# Mutating a minibinder against a TNF alpha-induced protein 8-like target

The target is tumor necrosis factor alpha-induced protein 8-like protein from Drosophila pseudoobscura pseudoobscura.

Target sequence: MADNVFKSQDIGLRAQKKILSRMATKNIAKTFIDGTTASLLDNLYRLCKMHTGNKAKAEKLIKNIIKIVIKIGVLHRNNQFSDEELQRAENFKRKFQNTQLSIISFYEVDYTFDLAYLQKSIAESQVALKSIVQPHLTDKSLGRIDEVFDFFGDAVLLETAFKPDSPYREVMGKIVADINSAMETGDI

Starting binder sequence: SESRSERIAKAFAPAIRSEEEAEIRLSLFFRIAYETGDPDIDPDEFIIKLLDYLGDRASRELKRAIIQKFWRKEDPYDDWRAAQ

Structure prediction before any mutation:
């Protein structure tokens, strides 16, 4: 029993640790990525690897997410956002929470799945995020945001993830659990 | 223990009291770092730690100048280090 729990925890944490060890900014990433976020990143990596069949693409996607998180964290930590931009951050929070709740709902009640609604919700979150950070980030960093949101807004990915008997069912369940955990602790 | 990037940032912070001082010292530092390609120097870690050591002693405007001029320009270092 203790051995099985240990094996589960080791497996759940290996992907993010391996990705962090390869990043040029790994020492700084630990400042901005807590245990709840690390679990979510691990499960997003697994989803991307399952869908693309490509370890390098999955690692790149997770590196992009981590780089975005670090850049926003540094800007916020150093008071670089204006009052207007902080107000737009409240709008982003609402839109992103709607996307998160939609993912949870479509996972729990599969016959309610609505591709166009989810794609629109993801795109609205993307636009809202960029409205906060555009004057602070380079074109390359803005491009990382687009790559991440374009991947998770892809029709084939979303239809496969939410269809009955989805091959991604187990990893989607862990992603939903991580999202619920992050919302409960107030991290998102 | 402290990384080399952090030790350098700690040493630089007292000498950066204005945008002019930041421009002079950081431009020289990054020019040398680009030319040498030192794998022990992480430019992102250096800037982040520098901002931490500056703390409340640096104005919002000084920190903005540092971020805009020296950290937003990640492409050469980010791509080079990712290839290693």
């Amino acid at each position: 029993m203790a051995d099985n729990v240990f094996k589960s925890q080791d497996i759940g944490l290996r992907a993010q640790k391996k990705i962090l060890s390869r990043m040029a900014t790994k020492n700084i990433a630990k400042t901005f990525i807590d245990g709840t976020t690390a679990s979510l990143l691990d499960n997003l990596y697994r989803l991307c690897k399952m869908h693309t069949g490509n370890k390098a693409k999955a690692e790149k996607l997770i590196k992009n997410i981590i780089k975005i998180v670090i850049k926003i964290g540094v800007l916020h930590r150093n008071n670089q956002f204006s009052d207007e931009e902080l107000q737009r951050a409240e709008n982003f929070k609402r839109k992103f929470q709607n996307t998160q709740l939609s993912i949870i709902s479509f996972y729990e009640v599969d016959y309610t799945f609505d591709l166009a609604y989810l794609q629109k919700s993801i795109a609205e979150s993307q636009v809202a995020l960029k409205s906060i950070v555009q004057p602070h980030l380079t074109d390359k960093s803005l491009g990382r945001i687009d790559e991440v949101f374009d991947f998770f807004g892809d029709a084939v990915l979303l239809e496969t993830a939410f269809k009955p008997d989805s091959p991604y069912r187990e990893v989607m369940g862990k992603i939903v659990a991580d999202i619920n955990s992050a919302m409960e602790t107030g991290d998102i | 223990s402290e990384s080399r990037s952090e030790r350098i940032a700690k040493a630089f912070a007292p000498a950066i009291r204005s945008e002019e001082e930041a421009e002079i010292r950081l431009s020289l530092f990054f020019r040398i770092a680009y030319e040498t390609g030192d794998p022990d120097i992480d430019p992102d870690e250096f800037i982040i730690k520098l901002l931490d050591y500056l703390g409340d002693r640096a104005s919002r405007e000084l920190k903005r100048a540092i971020i805009q001029k020296f950290w937003r320009k990640e492409d050469p270092y980010d791509d080079w280090r990712a290839a290693q």

All structures and binding changes here come from a model's predictions for each variant, not from measurements.

## Candidate 1: R72Y

After R72Y, the binder is predicted to hold the target about as tightly as the starting design does. Neither arginine nor tyrosine at this helix 4 position yields a reliable placement on the target, so there are no contacts to compare. The starting sequence remains the working design.

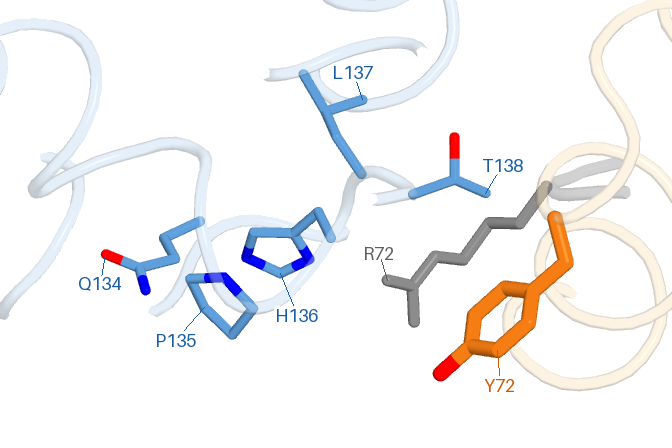
R72Y, with the old side chain in gray, the new one in orange and target residues Q134 to T138 in blue. Each close-up shows one of several predicted models, with close polar atoms joined by dashes; only those that persist from model to model count as bonds in the text.

## Candidate 2: S1G and D42E

In terms of predicted binding, S1G and D42E leave the binder on par with the working design. Both lie in loops: G1 makes no lasting contact, and E42 only grazes target A24 and N27. Neither is kept.

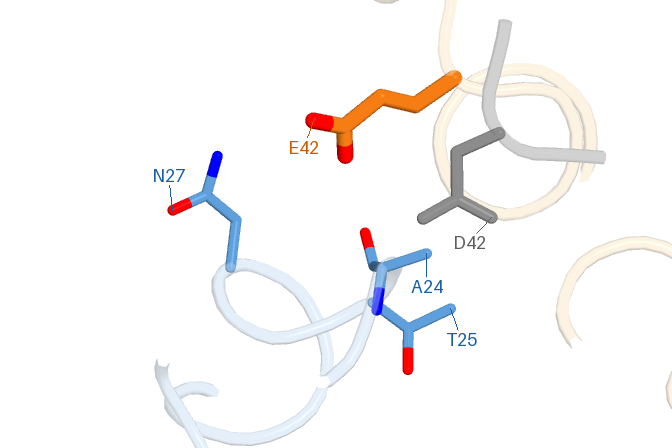
D42E beside target A24, T25 and N27.

## Candidate 3: D75W

If the binder acquires D75W, the complex is expected to be far more stable. The model now places the binder with confidence, yet W75, in helix 4, has no consistent contact with the target, so its contacts do not explain the gain. This becomes the working design.

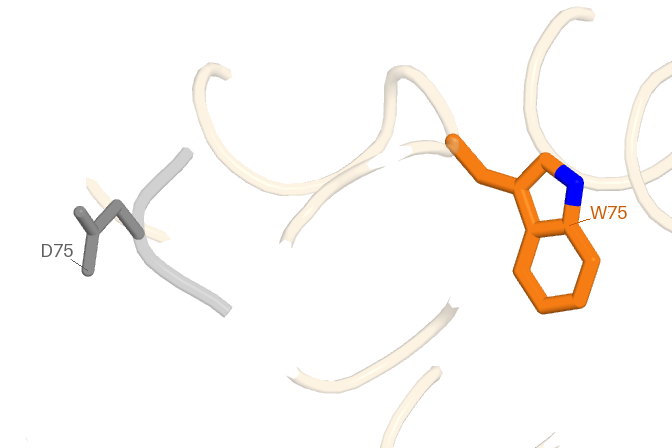
D75W, with the old binder overlaid on the new pose and no target residue close enough to draw.

## Candidate 4: L51Y

With L51Y, the modelled binder grips the target more loosely than the working design does. In helix 3, L51 rests against target N78, and tyrosine reaches target V74 as well. A binder loop gains bonds to target K26, but binder K63 loses target N78 and binder R60 loses a hydrogen bond to target Q80. The larger ring may unsettle this patch, and leucine stays.

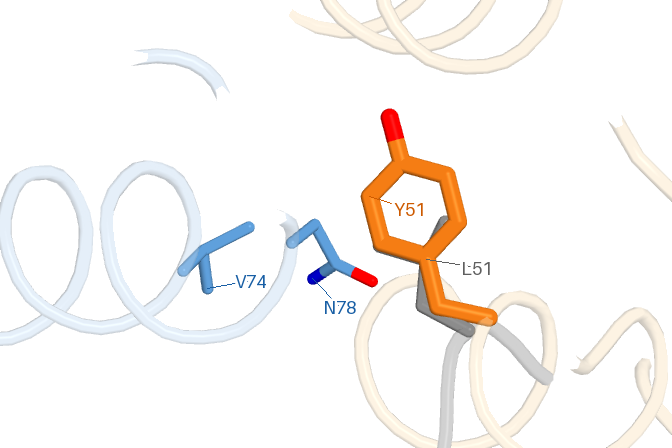
L51Y with target V74 and N78.

## Candidate 5: R60H

R60H makes the binder inferior to the working design in predicted binding. From helix 4, arginine hydrogen-bonds to the backbone of target N79 and Q80. Histidine lies against Q80 and keeps the bond made by its own backbone, but loses those two, probably for lack of reach. Arginine is retained.

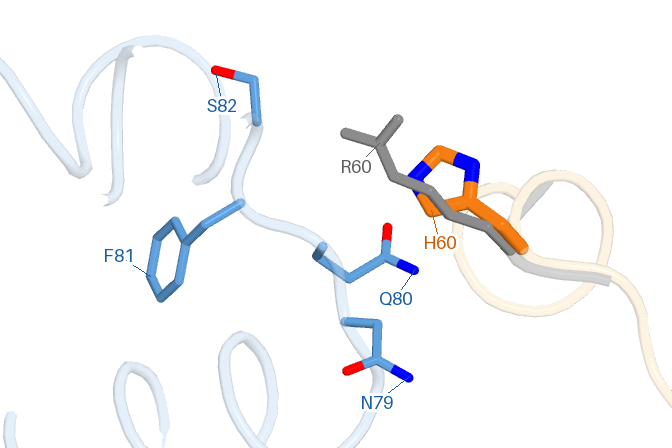
R60H near target N79, Q80, F81 and S82.

## Candidate 6: R64Q, W71D and R81G

Given R64Q, W71D and R81G, all in helix 4, the complex is predicted to be about as stable as before. Binder W71 lies against target K71, V74, L75 and L137. Aspartate gives up V74 and L75 but forms a salt bridge with target K71 and hydrogen bonds to target T138 and S141. Binder Q64 still bonds to target H136, while G81 loses target A24. Gains and losses may cancel, and the working design is unchanged.

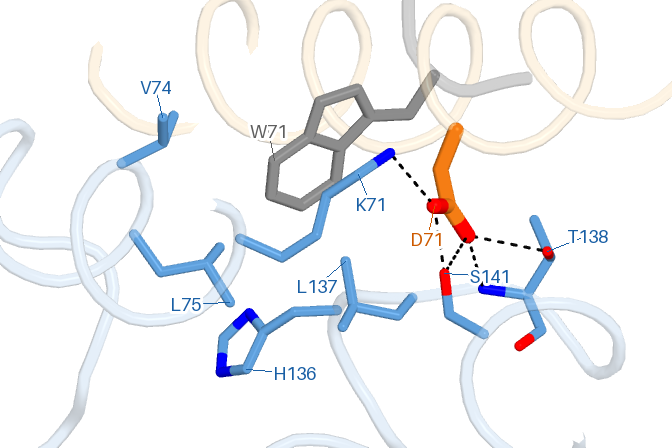
W71D among target residues including K71, L75, L137, T138 and S141.

## Candidate 7: D52Y and K63N

After D52Y and K63N, the binder's predicted hold is far looser than the working design's. In helix 3, D52 forms a salt bridge with target R77. Tyrosine touches target R77 and T31 but has no charge to offer, and the binder shifts position. In helix 4, N63 preserves the contacts with target N78, so the lost charge pair is the likelier cause, though it is not tested alone. Both mutations are dropped.

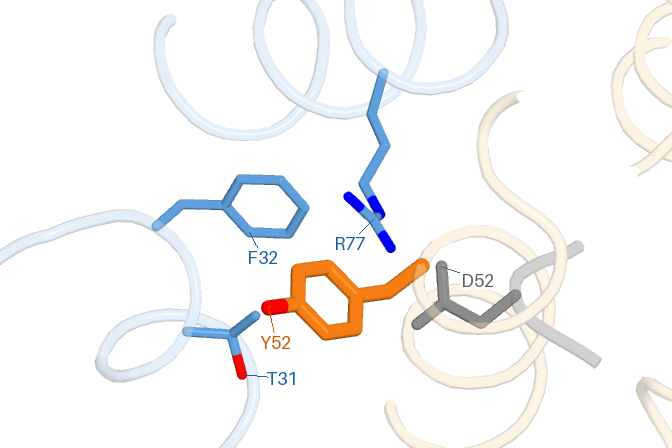
D52Y with target T31, F32 and R77.

## Candidate 8: E45Y, K63Y and R81N

For binding the target, E45Y, K63Y and R81N are predicted to leave the binder far inferior to the working design. Beforehand, E45 in helix 3 hydrogen-bonds to target N27, binder K63 bonds to target N78, and binder R81 touches target A24. Afterward, the model cannot place the binder reliably. No single mutation can be blamed, and none is kept.

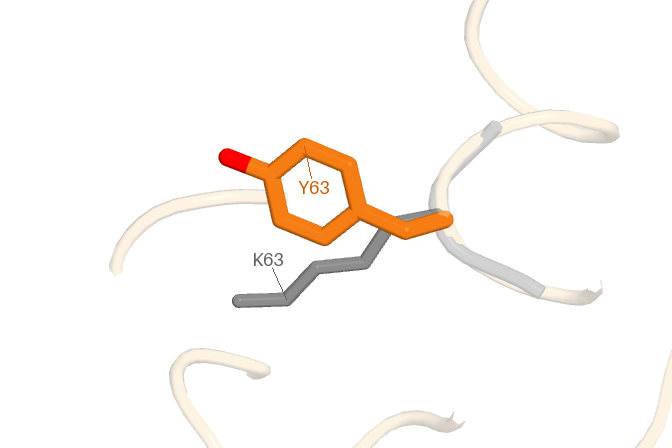
K63Y, with the old binder superimposed on the new pose and no target residue within drawing range.

## Candidate 9: D42Q, K63S and R81I

Should the binder take on D42Q, K63S and R81I, the complex is expected to be less stable. Loop residue Q42 gains hydrogen bonds to the backbone of target S21, R22 and M23. However, the short S63 loses its bond to target N78, and I81 leaves target A24. The new bonds apparently do not offset the losses, so the working design stands.

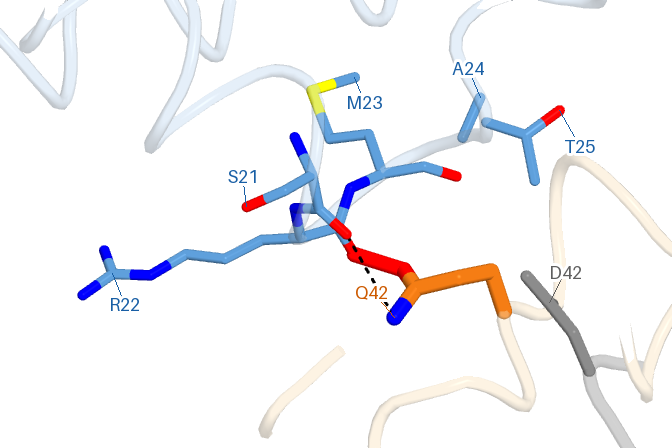
D42Q alongside target S21 to T25.

## Candidate 10: E45L and R64I

With E45L and R64I, the binder is predicted to hold on far more loosely than the working design, and its placement becomes uncertain. Hydrocarbon side chains cannot replace the hydrogen bonds from binder E45 to target N27, or from binder R64 to target H136 and the P135 backbone. Either loss could matter, and both mutations are discarded.

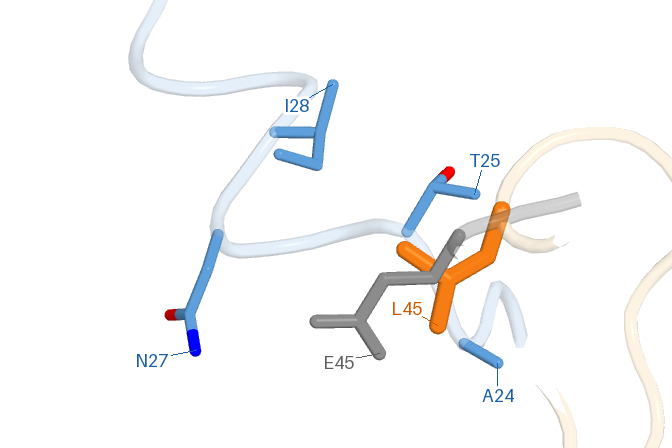
E45L near target A24, T25, N27 and I28.

## Candidate 11: L51A, R60F and R81L

In computed binding, L51A, R60F and R81L put the binder far below the working design, again without a dependable placement. Alanine offers less surface to target N78, and a phenylalanine side chain cannot hydrogen-bond to the backbone of target N79 and Q80. This fits the R60H result, although the three effects cannot be separated. None is carried forward.

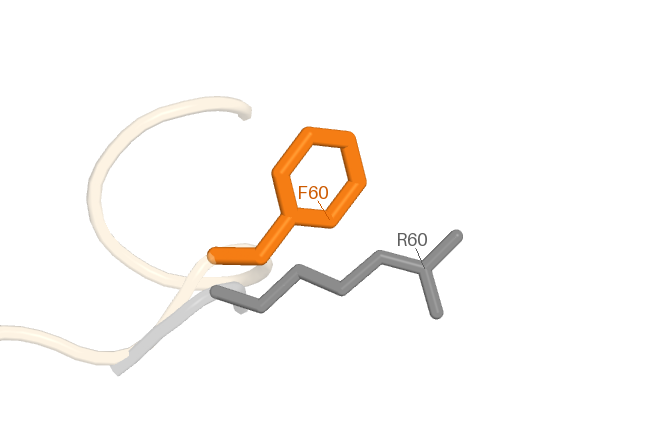
R60F, with the old binder laid over the new pose and no target residue near enough to show.

## Candidate 12: F46L and W80L

Assuming the binder acquires F46L and W80L, the modelled complex is about as stable as before. These positions, in helices 3 and 4, make no persistent target contact before or after, which may explain their tolerance. Binder R81 also loses target A24 at no evident cost. The working design stays as it is.

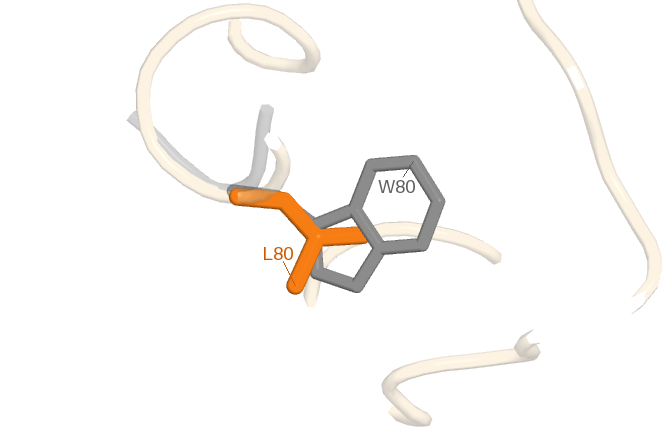
W80L, with no target residue close enough to appear.

## Candidate 13: D44F and W71F

After D44F and W71F, the binder is predicted to hold the target more tightly than the working design does. In helix 3, D44 touches only target T25, whereas phenylalanine also reaches target I70 and K71, whose hydrocarbon portions plausibly suit a nonpolar ring. Binder F71 retains target K71, L75 and L137 but loses V74. Elsewhere, binder I48 gains target R77, and binder K63 lets go of target N78. The mutations share the credit, and both enter the working design.

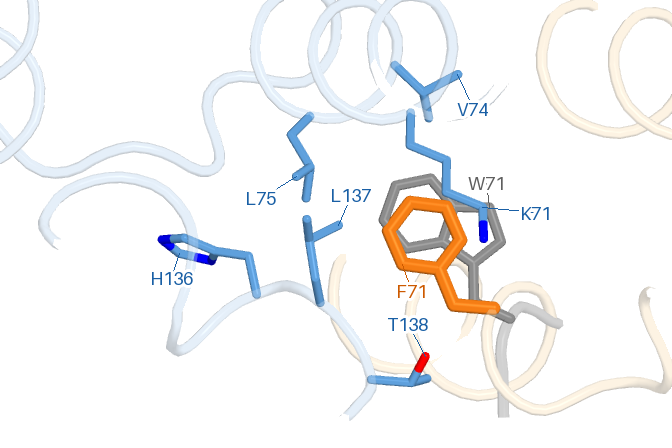
W71F among target residues including K71, V74, L75 and L137.

## Candidate 14: E2P, L28R and W75D

In terms of predicted binding, E2P, L28R and W75D make the binder superior to the working design. Neither P2, in a loop, nor R28, in helix 2, steadily touches the target. Binder W75 by now rests against target K67 and R144. Restoring aspartate gives salt bridges with target K71 and R144 and a hydrogen bond to target T138. Binder E74 and D78 also gain salt bridges, with target K67 and K63 respectively. Matching this positive patch probably helps, though the other two mutations may contribute indirectly. All three are kept.

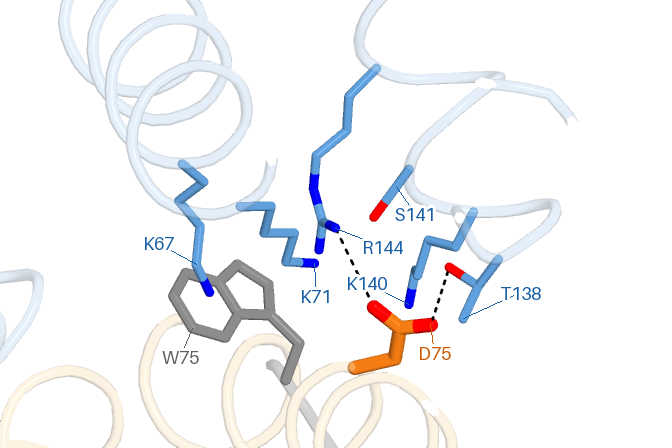
W75D with target K67, K71, T138, K140, S141 and R144.

## What the predictions favor

The best design overall is candidate 14, which differs from the start by E2P, L28R, D44F and W71F and is predicted to bind far better.

Final binder sequence: SPSRSERIAKAFAPAIRSEEEAEIRLSRFFRIAYETGDPDIDPFEFIIKLLDYLGDRASRELKRAIIQKFFRKEDPYDDWRAAQ

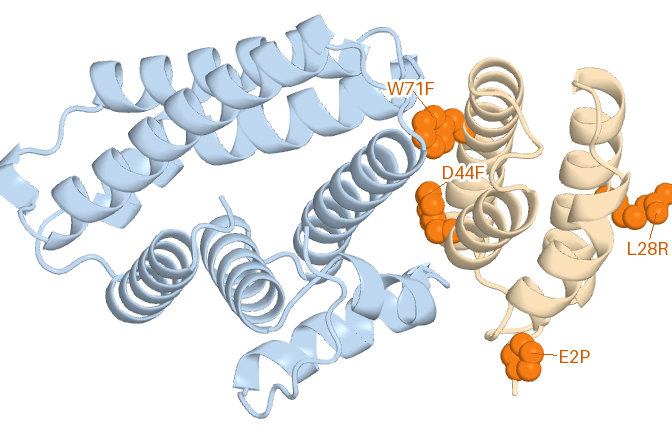
The final complex, with the target pale blue, the binder pale orange and side chains that differ from the start as orange spheres.

The predictions favor a nonpolar center built from binder helices 3 and 4. Binder F44, I48, I67 and F71 together cover target I28, F32, I70, V74, L75 and L137. At binder position 51, leucine fares better than tyrosine.

Around that center, they favor acidic side chains facing the target's positive charges. Binder D40 pairs with target K26, and binder D52 with target R77. Binder E74, D75, D78 and D79 meet the patch of target K63, K67, K71, K140 and R144. Context matters at binder position 75, since tryptophan improves the starting sequence while the best design carries aspartate.

Hydrogen-bonding side chains complete the interface: binder E45 for target N27, binder R60 for the target backbone around N79, and binder R64 for target P135 and H136. The predictions argue against histidine at binder position 60 and, on evidence from combined mutations only, against nonpolar or aromatic replacements at positions 45, 52, 60 and 64.